Engineer: The target is a HIRAN domain-containing protein from Actinomycetes, possibly just one domain of it.

Its sequence is: MSRARTNGRKSSPLADIVAAATLEEPRYPLDEQIEVVGETYHIKGIRRVFEEAGMPITESGVTLKSVRCILVPEPWNEHDPNAVAVMIGQNQVGYLAADLAASYTDGLQRIARLGYLATGEARVWVKSDDGIIRARVTILIPDASQFG

The starting design, a 75-residue minibinder, is: MSVEEAKEEFERLFAVFKSLYDSDPEFRRKGRINYAIAKEIMKAAKKVSDEKLIKRYEYGIESMLEFISAFLKRR

Computed backbone of the complex, before any changes:
Amino acid sequence: MSRARTNGRKSSPLADIVAAATLEEPRYPLDEQIEVVGETYHIKGIRRVFEEAGMPITESGVTLKSVRCILVPEPWNEHDPNAVAVMIGQNQVGYLAADLAASYTDGLQRIARLGYLATGEARVWVKSDDGIIRARVTILIPDASQFG
Amino acid sequence: MSVEEAKEEFERLFAVFKSLYDSDPEFRRKGRINYAIAKEIMKAAKKVSDEKLIKRYEYGIESMLEFISAFLKRR
């Protein structure tokens, strides 16, 4: 098709990696309930998640109850090569906490070298307080041992 | 391995990987994630040149070697 795409919205490195990968089916059971960290630094990604879902962000708050999340290891991360980004579609919504990421990263990096990314389930809550977006992302993912 | 040794090995291997990637459509299709990760490692290395880069280069080396090896076995 001849539809042009803007480079600025579709060219992030994490988005490109997700687009290139084969996404695994979730490895059941999804026993680990995890609070994602760093949402404050990924508000743009979180806003796009709701925009793409057609759900306006309100002052009373809105929740996406069950969407696919994707775990992307960041071996290039300048601060922590164990970092694991949490994606919903091609939008980053945060990271695994560093101590948790350390237990997942070796397995996730191994399957990423083969072209696969692990997935899980996400619940995303947001609200607008005077135009300031607050968000909380909780995910259900397989226990780290399922990747080892 | 020093940062300079790891960087040199990574760059040498990336040149080989990119040659296959640019010339073989099947290699390109199957190796897209490996190529994307290698490019991100190179971008990170431009910002910081220190000992913390060794693990990143080693990951990139392993990623590219494992993919090339698997790809050539199927041929």
């Amino acid at each position: 098709m001849s539809r042009a795409r803007t480079n600025g919205r579709k060219s992030s490195p994490l988005a490109d990696i997700v687009a290139a990968a084969t996404l695994e089916e979730p490895r059941y059971p999804l026993d680990e309930q995890i609070e994602v960290v760093g949402e404050t630094y990924h508000i743009k990604g979180i806003r796009r998640v709701f925009e793409e879902a057609g759900m306006p962000i309100t002052e009373s708050g809105v929740t996406l109850k069950s969407v696919r999340c994707i775990l992307v290891p960041e071996p290039w991360n300048e601060h922590d090569p164990n970092a694991v980004a949490v994606m919903i579609g091609q939008n980053q919504v945060g990271y695994l906490a560093a101590d948790l990421a350390a237990s997942y990263t070796d397995g996730l990096q191994r399957i990423a070298r083969l072209g696969y990314l692990a997935t899980g389930e996400a619940r995303v809550w947001v609200k607008s307080d005077d135009g300031i977006i607050r968000a909380r992302v909780t995910i259900l993912i397989p226990d780290a041992s399922q990747f080892g | 391995m020093s940062v300079e040794e790891a960087k040199e090995e990574f760059e040498r291997l990336f040149a080989v990987f990119k040659s296959l990637y640019d010339s073989d459509p099947e290699f390109r299709r199957k190796g897209r994630i490996n190529y994307a990760i290698a490019k991100e490692i190179m971008k990170a290395a431009k910002k910081v040149s220190d000992e913390k880069l060794i693990k990143r280069y080693e990951y990139g080396i392993e990623s590219m070697l494992e993919f090339i090896s698997a790809f050539l076995k199927r041929r």

What does the site look like?

Analyst: The structures and binding effects here are all computed predictions, with nothing measured in a laboratory. The site spans a helical stretch of the target from Pro13 to Ala20, a loop from Pro75 to Asn82, and a helix carrying Gln109 and Arg113. The binder meets it with its second and third helices.

Engineer: The binder's Ser63, in helix 3, rests against target Arg113. What does Ser63→Ala do?

Analyst: Predicted binding is essentially unchanged. Alanine still touches Arg113, which suggests the hydroxyl is dispensable. The starting sequence remains the working design.

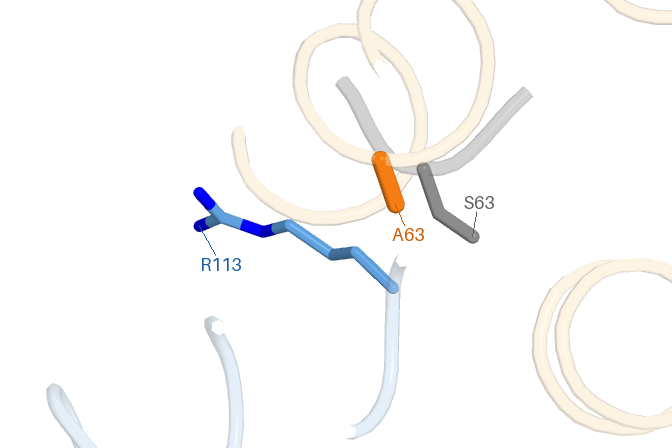
Ser63→Ala beside target Arg113, with the old side chain in gray, the new one in orange and the target in blue. Only one of the repeated predictions is pictured each time, with dashes for its possible hydrogen bonds; the discussion ignores those that don't recur across predictions.

Engineer: Glu66, a turn further along, lies against target Arg113 and forms a salt bridge with it. What about Glu66→Asp?

Analyst: The predicted effect is about neutral, so Glu66 stays. The shorter aspartate gives up the packing but keeps the salt bridge, so charge may matter more than reach here.

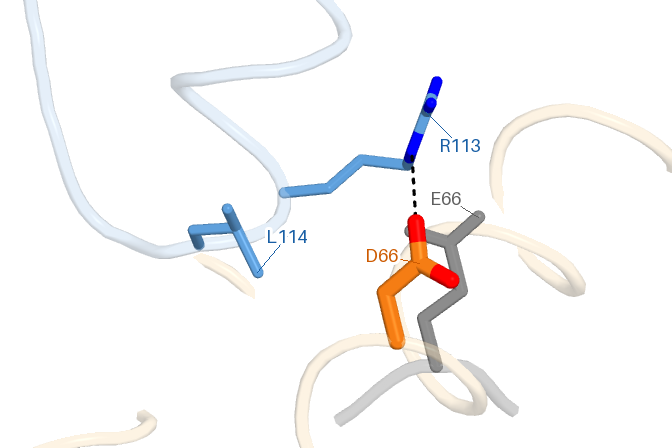
Glu66→Asp with target Arg113 and Leu114.

Engineer: Arg56, in helix 3, hydrogen-bonds to the target backbone at Asn77 and Glu78 and leans on Pro81. How does Arg56→Glu fare?

Analyst: Predicted binding is greatly reduced, and no reliable bound arrangement emerges. Glutamate cannot donate hydrogen bonds to backbone carbonyls, and it is probably repelled by the target's Glu78 and Asp80.

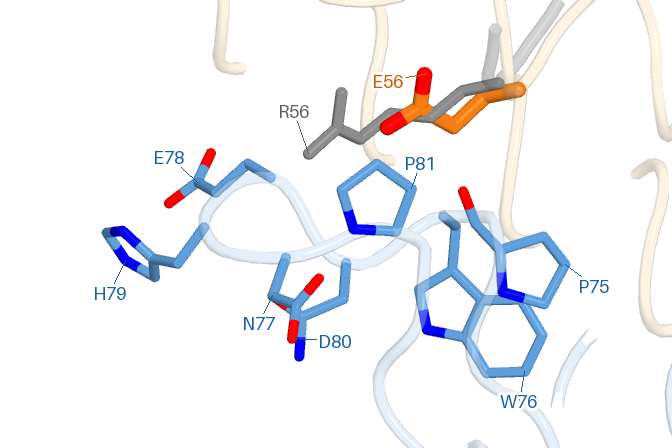
Arg56→Glu with the target loop from Pro75 to Pro81.

Engineer: Suppose that loop contact becomes neutral, with Arg56→Asn, alongside Ser63→Ala next to target Arg113.

Analyst: That is expected to hurt, and the binder's placement is uncertain. Ser63→Ala alone makes little difference, which points to position 56. Asparagine can donate hydrogen bonds but may be too short to reach the loop.

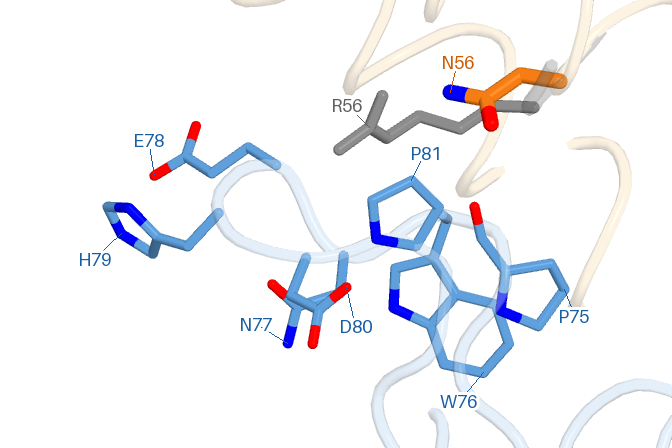
Arg56→Asn with target residues Pro75 through Pro81.

Engineer: Lys47, in helix 2, lies along target Glu78 in a salt bridge. What happens with Lys47→Glu?

Analyst: The predicted effect is strongly negative, with no dependable model of the complex. The likely cause is that an attractive pair becomes a pair of like charges.

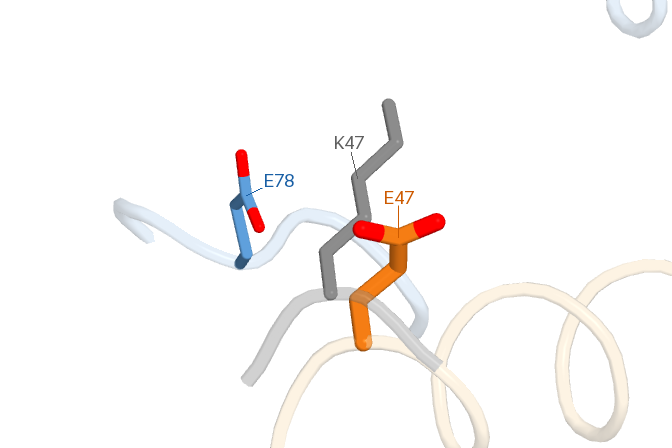
Lys47→Glu with target Glu78.

Engineer: Ala36, also in helix 2, only grazes target Ile17. And Ala36→Trp?

Analyst: It is expected to hurt badly. The binder finds no clear position, perhaps because the large, rigid indole cannot fit against the target helix.

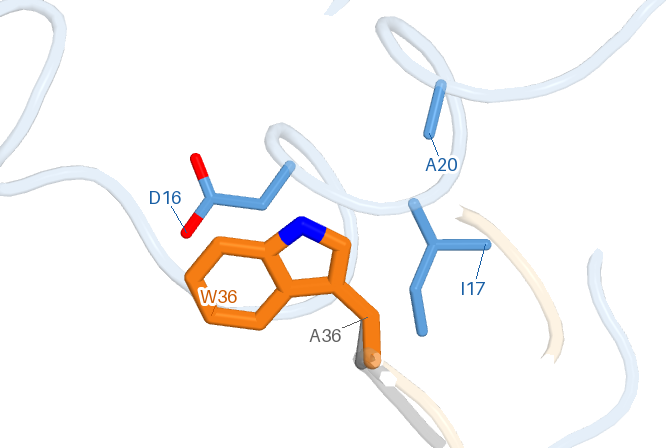
Ala36→Trp with target Asp16, Ile17 and Ala20.

Engineer: Its neighbor Ile37 sits against target Trp76. What comes of Ile37→Arg?

Analyst: Predicted binding is sharply reduced, and the new contacts are too uncertain to describe. A long, charged side chain plausibly suits this largely nonpolar spot poorly.

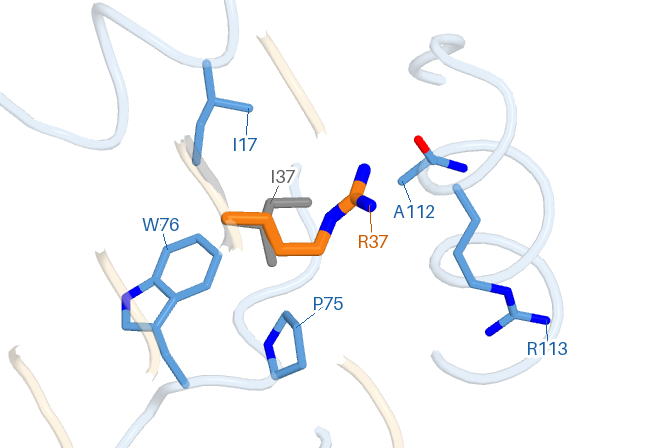
Ile37→Arg, laid onto the earlier design's pose, with target Ile17, Pro75, Trp76, Ala112 and Arg113.

Engineer: Arg32, earlier in helix 2, touches target Ala20. What about Arg32→Asp?

Analyst: The predicted effect is negative, and the complex is poorly defined. Aspartate lacks arginine's long carbon stem and may bring unwelcome charge near target Asp16.

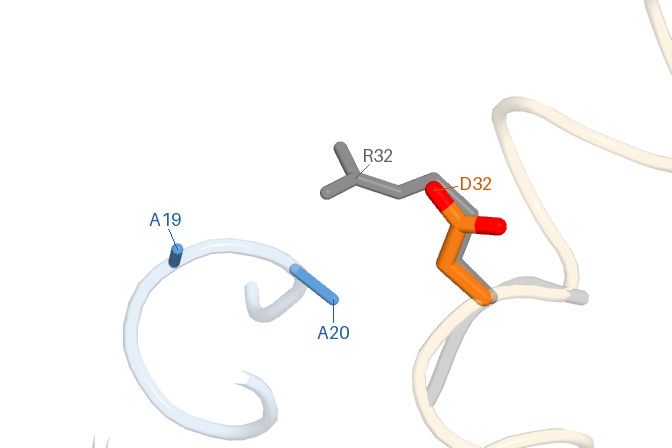
Arg32→Asp with target Ala19 and Ala20.

Engineer: Back at Arg56, which holds the target backbone at Asn77 and Glu78, how does Arg56→Tyr do?

Analyst: Predicted binding is reduced. Tyrosine instead lies against target Trp76 and hydrogen-bonds to its backbone. Binder Lys52 picks up the backbone of target Glu78, while binder Ala44 loses Trp76. With glutamate, asparagine and tyrosine all falling short, the loop seems to favor arginine's combination of reach, positive charge and hydrogen-bond donors.

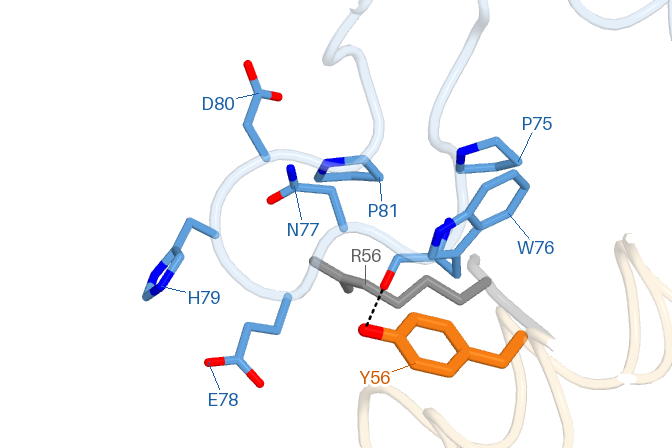
Arg56→Tyr with the target loop from Pro75 to Pro81, including Trp76.

Engineer: Tyr59, in helix 3, touches target Pro75, Gln109 and Arg113 and hydrogen-bonds to the Gln109 backbone. Ala38, in helix 2, has no lasting target contact. What do Ala38→Val and Tyr59→Thr do together?

Analyst: They are expected to hurt, and no trustworthy placement results. Losing the ring could be responsible, or the branched valine could disturb the binder's own packing, but this design cannot separate the two. The working design is still the starting one.

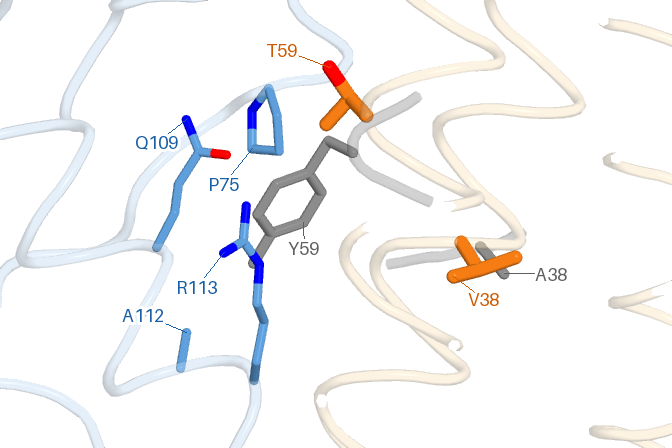
Tyr59→Thr and Ala38→Val with target Pro75, Gln109, Ala112 and Arg113.

Engineer: Ile41, in helix 2, just brushes target Trp76. What does Ile41→Leu do?

Analyst: Predicted binding is improved, and this becomes the working design. Leucine settles against target Pro75 and Trp76. Binder Ile37 also gains target Ile17, and binder Arg56 gains Pro75. Moving the branch point outward probably lets the same nonpolar volume fit the loop better.

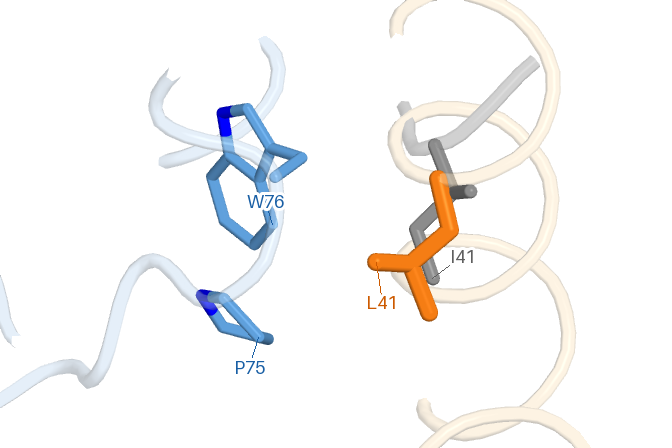
Ile41→Leu with target Pro75 and Trp76.

Engineer: Binder Ala36 still makes only glancing contact with target Ile17. How about Ala36→Leu?

Analyst: The predicted effect is positive, so Leu36 joins Leu41 in the working design. It nestles against target Asp16 and Ile17. Elsewhere, binder Val48 meets target Glu78, and binder Lys55 loses a hydrogen bond to target Asn82. Leucine appears to fill a space that alanine leaves open and tryptophan overfills.

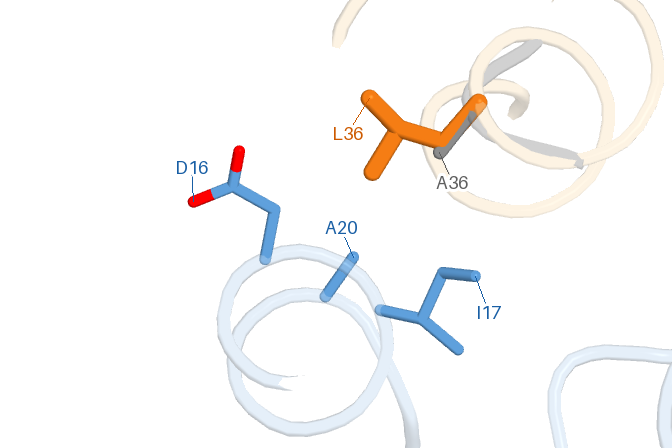
Ala36→Leu with target Asp16, Ile17 and Ala20.

Engineer: With Arg32 on target Ala20 and Leu36 on target Asp16 and Ile17, what follows from Arg32→Leu plus Leu36→Ala?

Analyst: Predicted binding is greatly reduced. Leu32 still reaches Ala20, but Ala36 hardly meets Ile17, and binder Val48 loses target Glu78. Undoing the packing at position 36 probably explains part of the drop, though removing arginine may add to it.

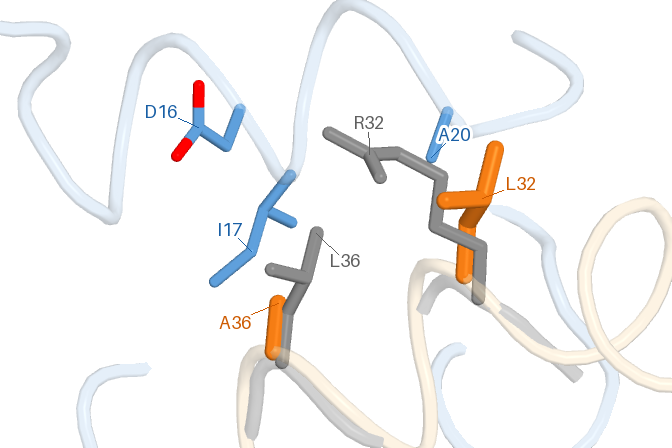
Leu36→Ala and Arg32→Leu with target Asp16, Ile17 and Ala20.

Engineer: Glu40, in helix 2, lies against target Pro13 and Trp76. What about Glu40→Leu?

Analyst: Predicted binding is about unchanged, and the working design keeps Glu40. Leucine touches the same residues, suggesting that glutamate contributes here largely through its carbon stem.

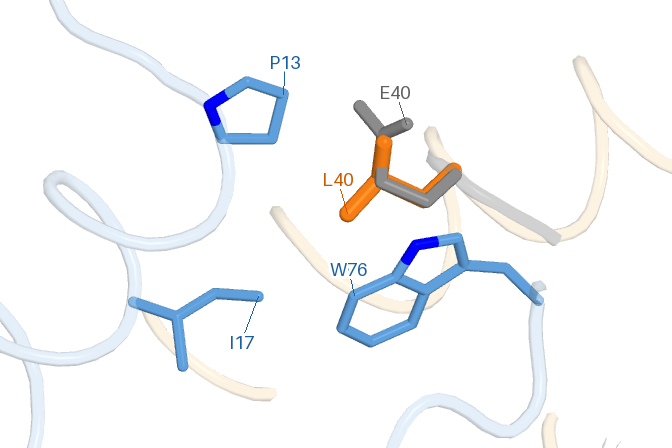
Glu40→Leu with target Pro13, Ile17 and Trp76.

Engineer: Take Leu36→Val, where leucine meets target Asp16 and Ile17, together with Glu40→Asp, where glutamate meets target Pro13 and Trp76.

Analyst: That pair is expected to hurt severely, leaving no convincing bound structure. Both edits shorten a side chain, so helix 2 may lose its reach to the target. Neither can be blamed alone.

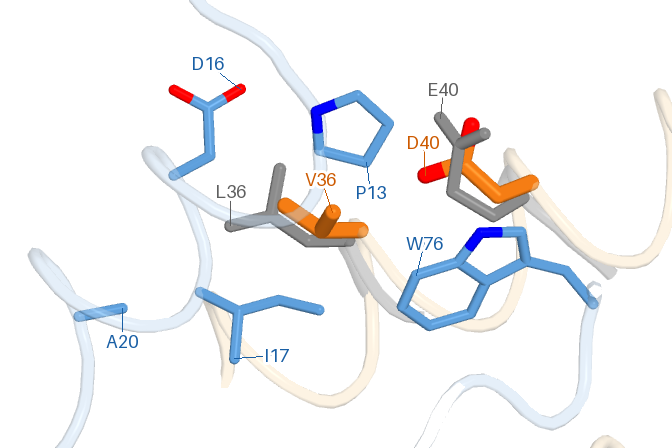
Leu36→Val and Glu40→Asp with target Pro13, Asp16, Ile17, Ala20 and Trp76.

Engineer: Arg32 touches target Ala20, and Ser63 touches target Arg113. How does a design with Arg32→Tyr and Ser63→Asp fare?

Analyst: Its predicted binding is reduced. Tyr32 only skims target Asp16 and Ala20, and Asp63 touches Arg113 without forming a salt bridge. Binder Leu36 and Ile37 both lose target Ile17, although binder Lys55 gains target Pro81 and Asn82. Looser packing around Ile17 may be the cost, but the share of each edit is unknown.

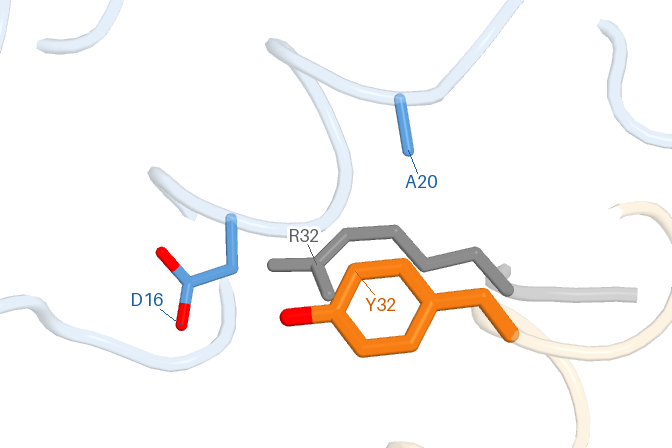
Arg32→Tyr with target Asp16 and Ala20.

Engineer: Val48, in the binder loop after helix 2, touches target Glu78, while Tyr59 spans target Pro75, Gln109 and Arg113. What about Val48→Leu with Tyr59→Thr?

Analyst: Together they are expected to help, and both enter the working design. Leu48 stays on Glu78, Thr59 keeps only Pro75, and binder Ile37 loses target Ile17 and Trp76. These contacts do not explain the gain, and neither edit can take the credit alone. The result does suggest that tyrosine is not essential, so the earlier setback with Thr59 may reflect Val38 or the different surrounding sequence.

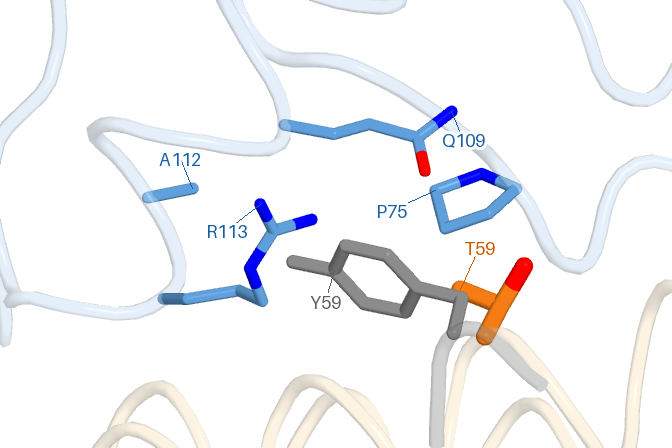
Tyr59→Thr with target Pro75, Gln109, Ala112 and Arg113.

Engineer: In this working design, Glu40 still rests on target Pro13 and Trp76. What does Glu40→Leu do here?

Analyst: The predicted effect is negative, so Glu40 stays. Leucine keeps the same partners, and binder Ile37 even regains Trp76, so the contacts offer no clear reason. Since the same edit is neutral in the earlier design, its effect apparently depends on the rest of the binder.

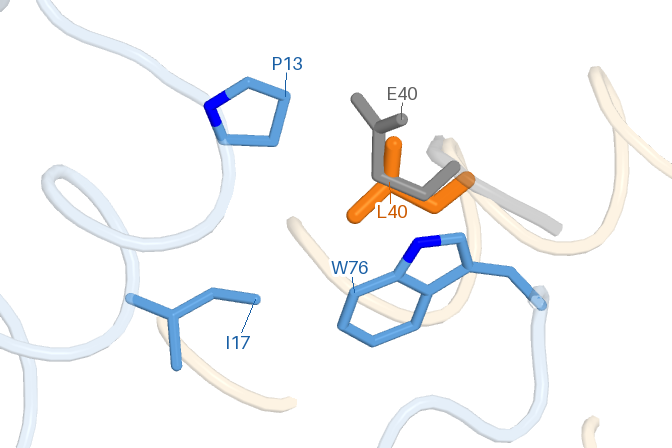
Glu40→Leu with target Pro13, Ile17 and Trp76.

Engineer: Which design comes out best overall?

Analyst: The one carrying Ala36→Leu, Ile41→Leu, Val48→Leu and Tyr59→Thr. Its predicted binding is greatly improved over the start, and its interface is modelled with confidence.

Its sequence is: MSVEEAKEEFERLFAVFKSLYDSDPEFRRKGRINYLIAKELMKAAKKLSDEKLIKRYETGIESMLEFISAFLKRR

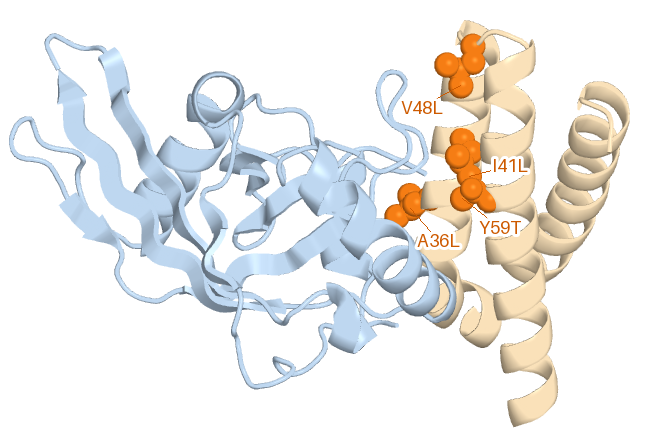
The whole final complex, with the target in pale blue, the binder in pale orange and the side chains that differ from the start as orange spheres.

Engineer: So what does this target want from a binder?

Analyst: The predictions favor medium-sized nonpolar side chains along helix 2, with Leu36 against target Asp16 and Ile17, and Leu41 against target Pro75 and Trp76. At the target's acidic loop they favor long, positive side chains: binder Lys47 pairs with Glu78, and binder Arg56 hydrogen-bonds to the backbone, at Pro75 and Asn77 in the final design. Binder Leu48 and Thr59 are favored as a pair, and Arg32 and Glu40 are best retained.

Target Arg113 is held by salt bridges from binder Glu62 and Glu66 and by a hydrogen bond from binder Asn34 to its backbone. That region looks more forgiving, tolerating alanine at binder position 63 or aspartate at 66.

On the binder, the predictions argue against acidic residues at 32, 47 or 56, asparagine or tyrosine at 56, arginine at 37, tryptophan at 36, and shortening 36 and 40 together.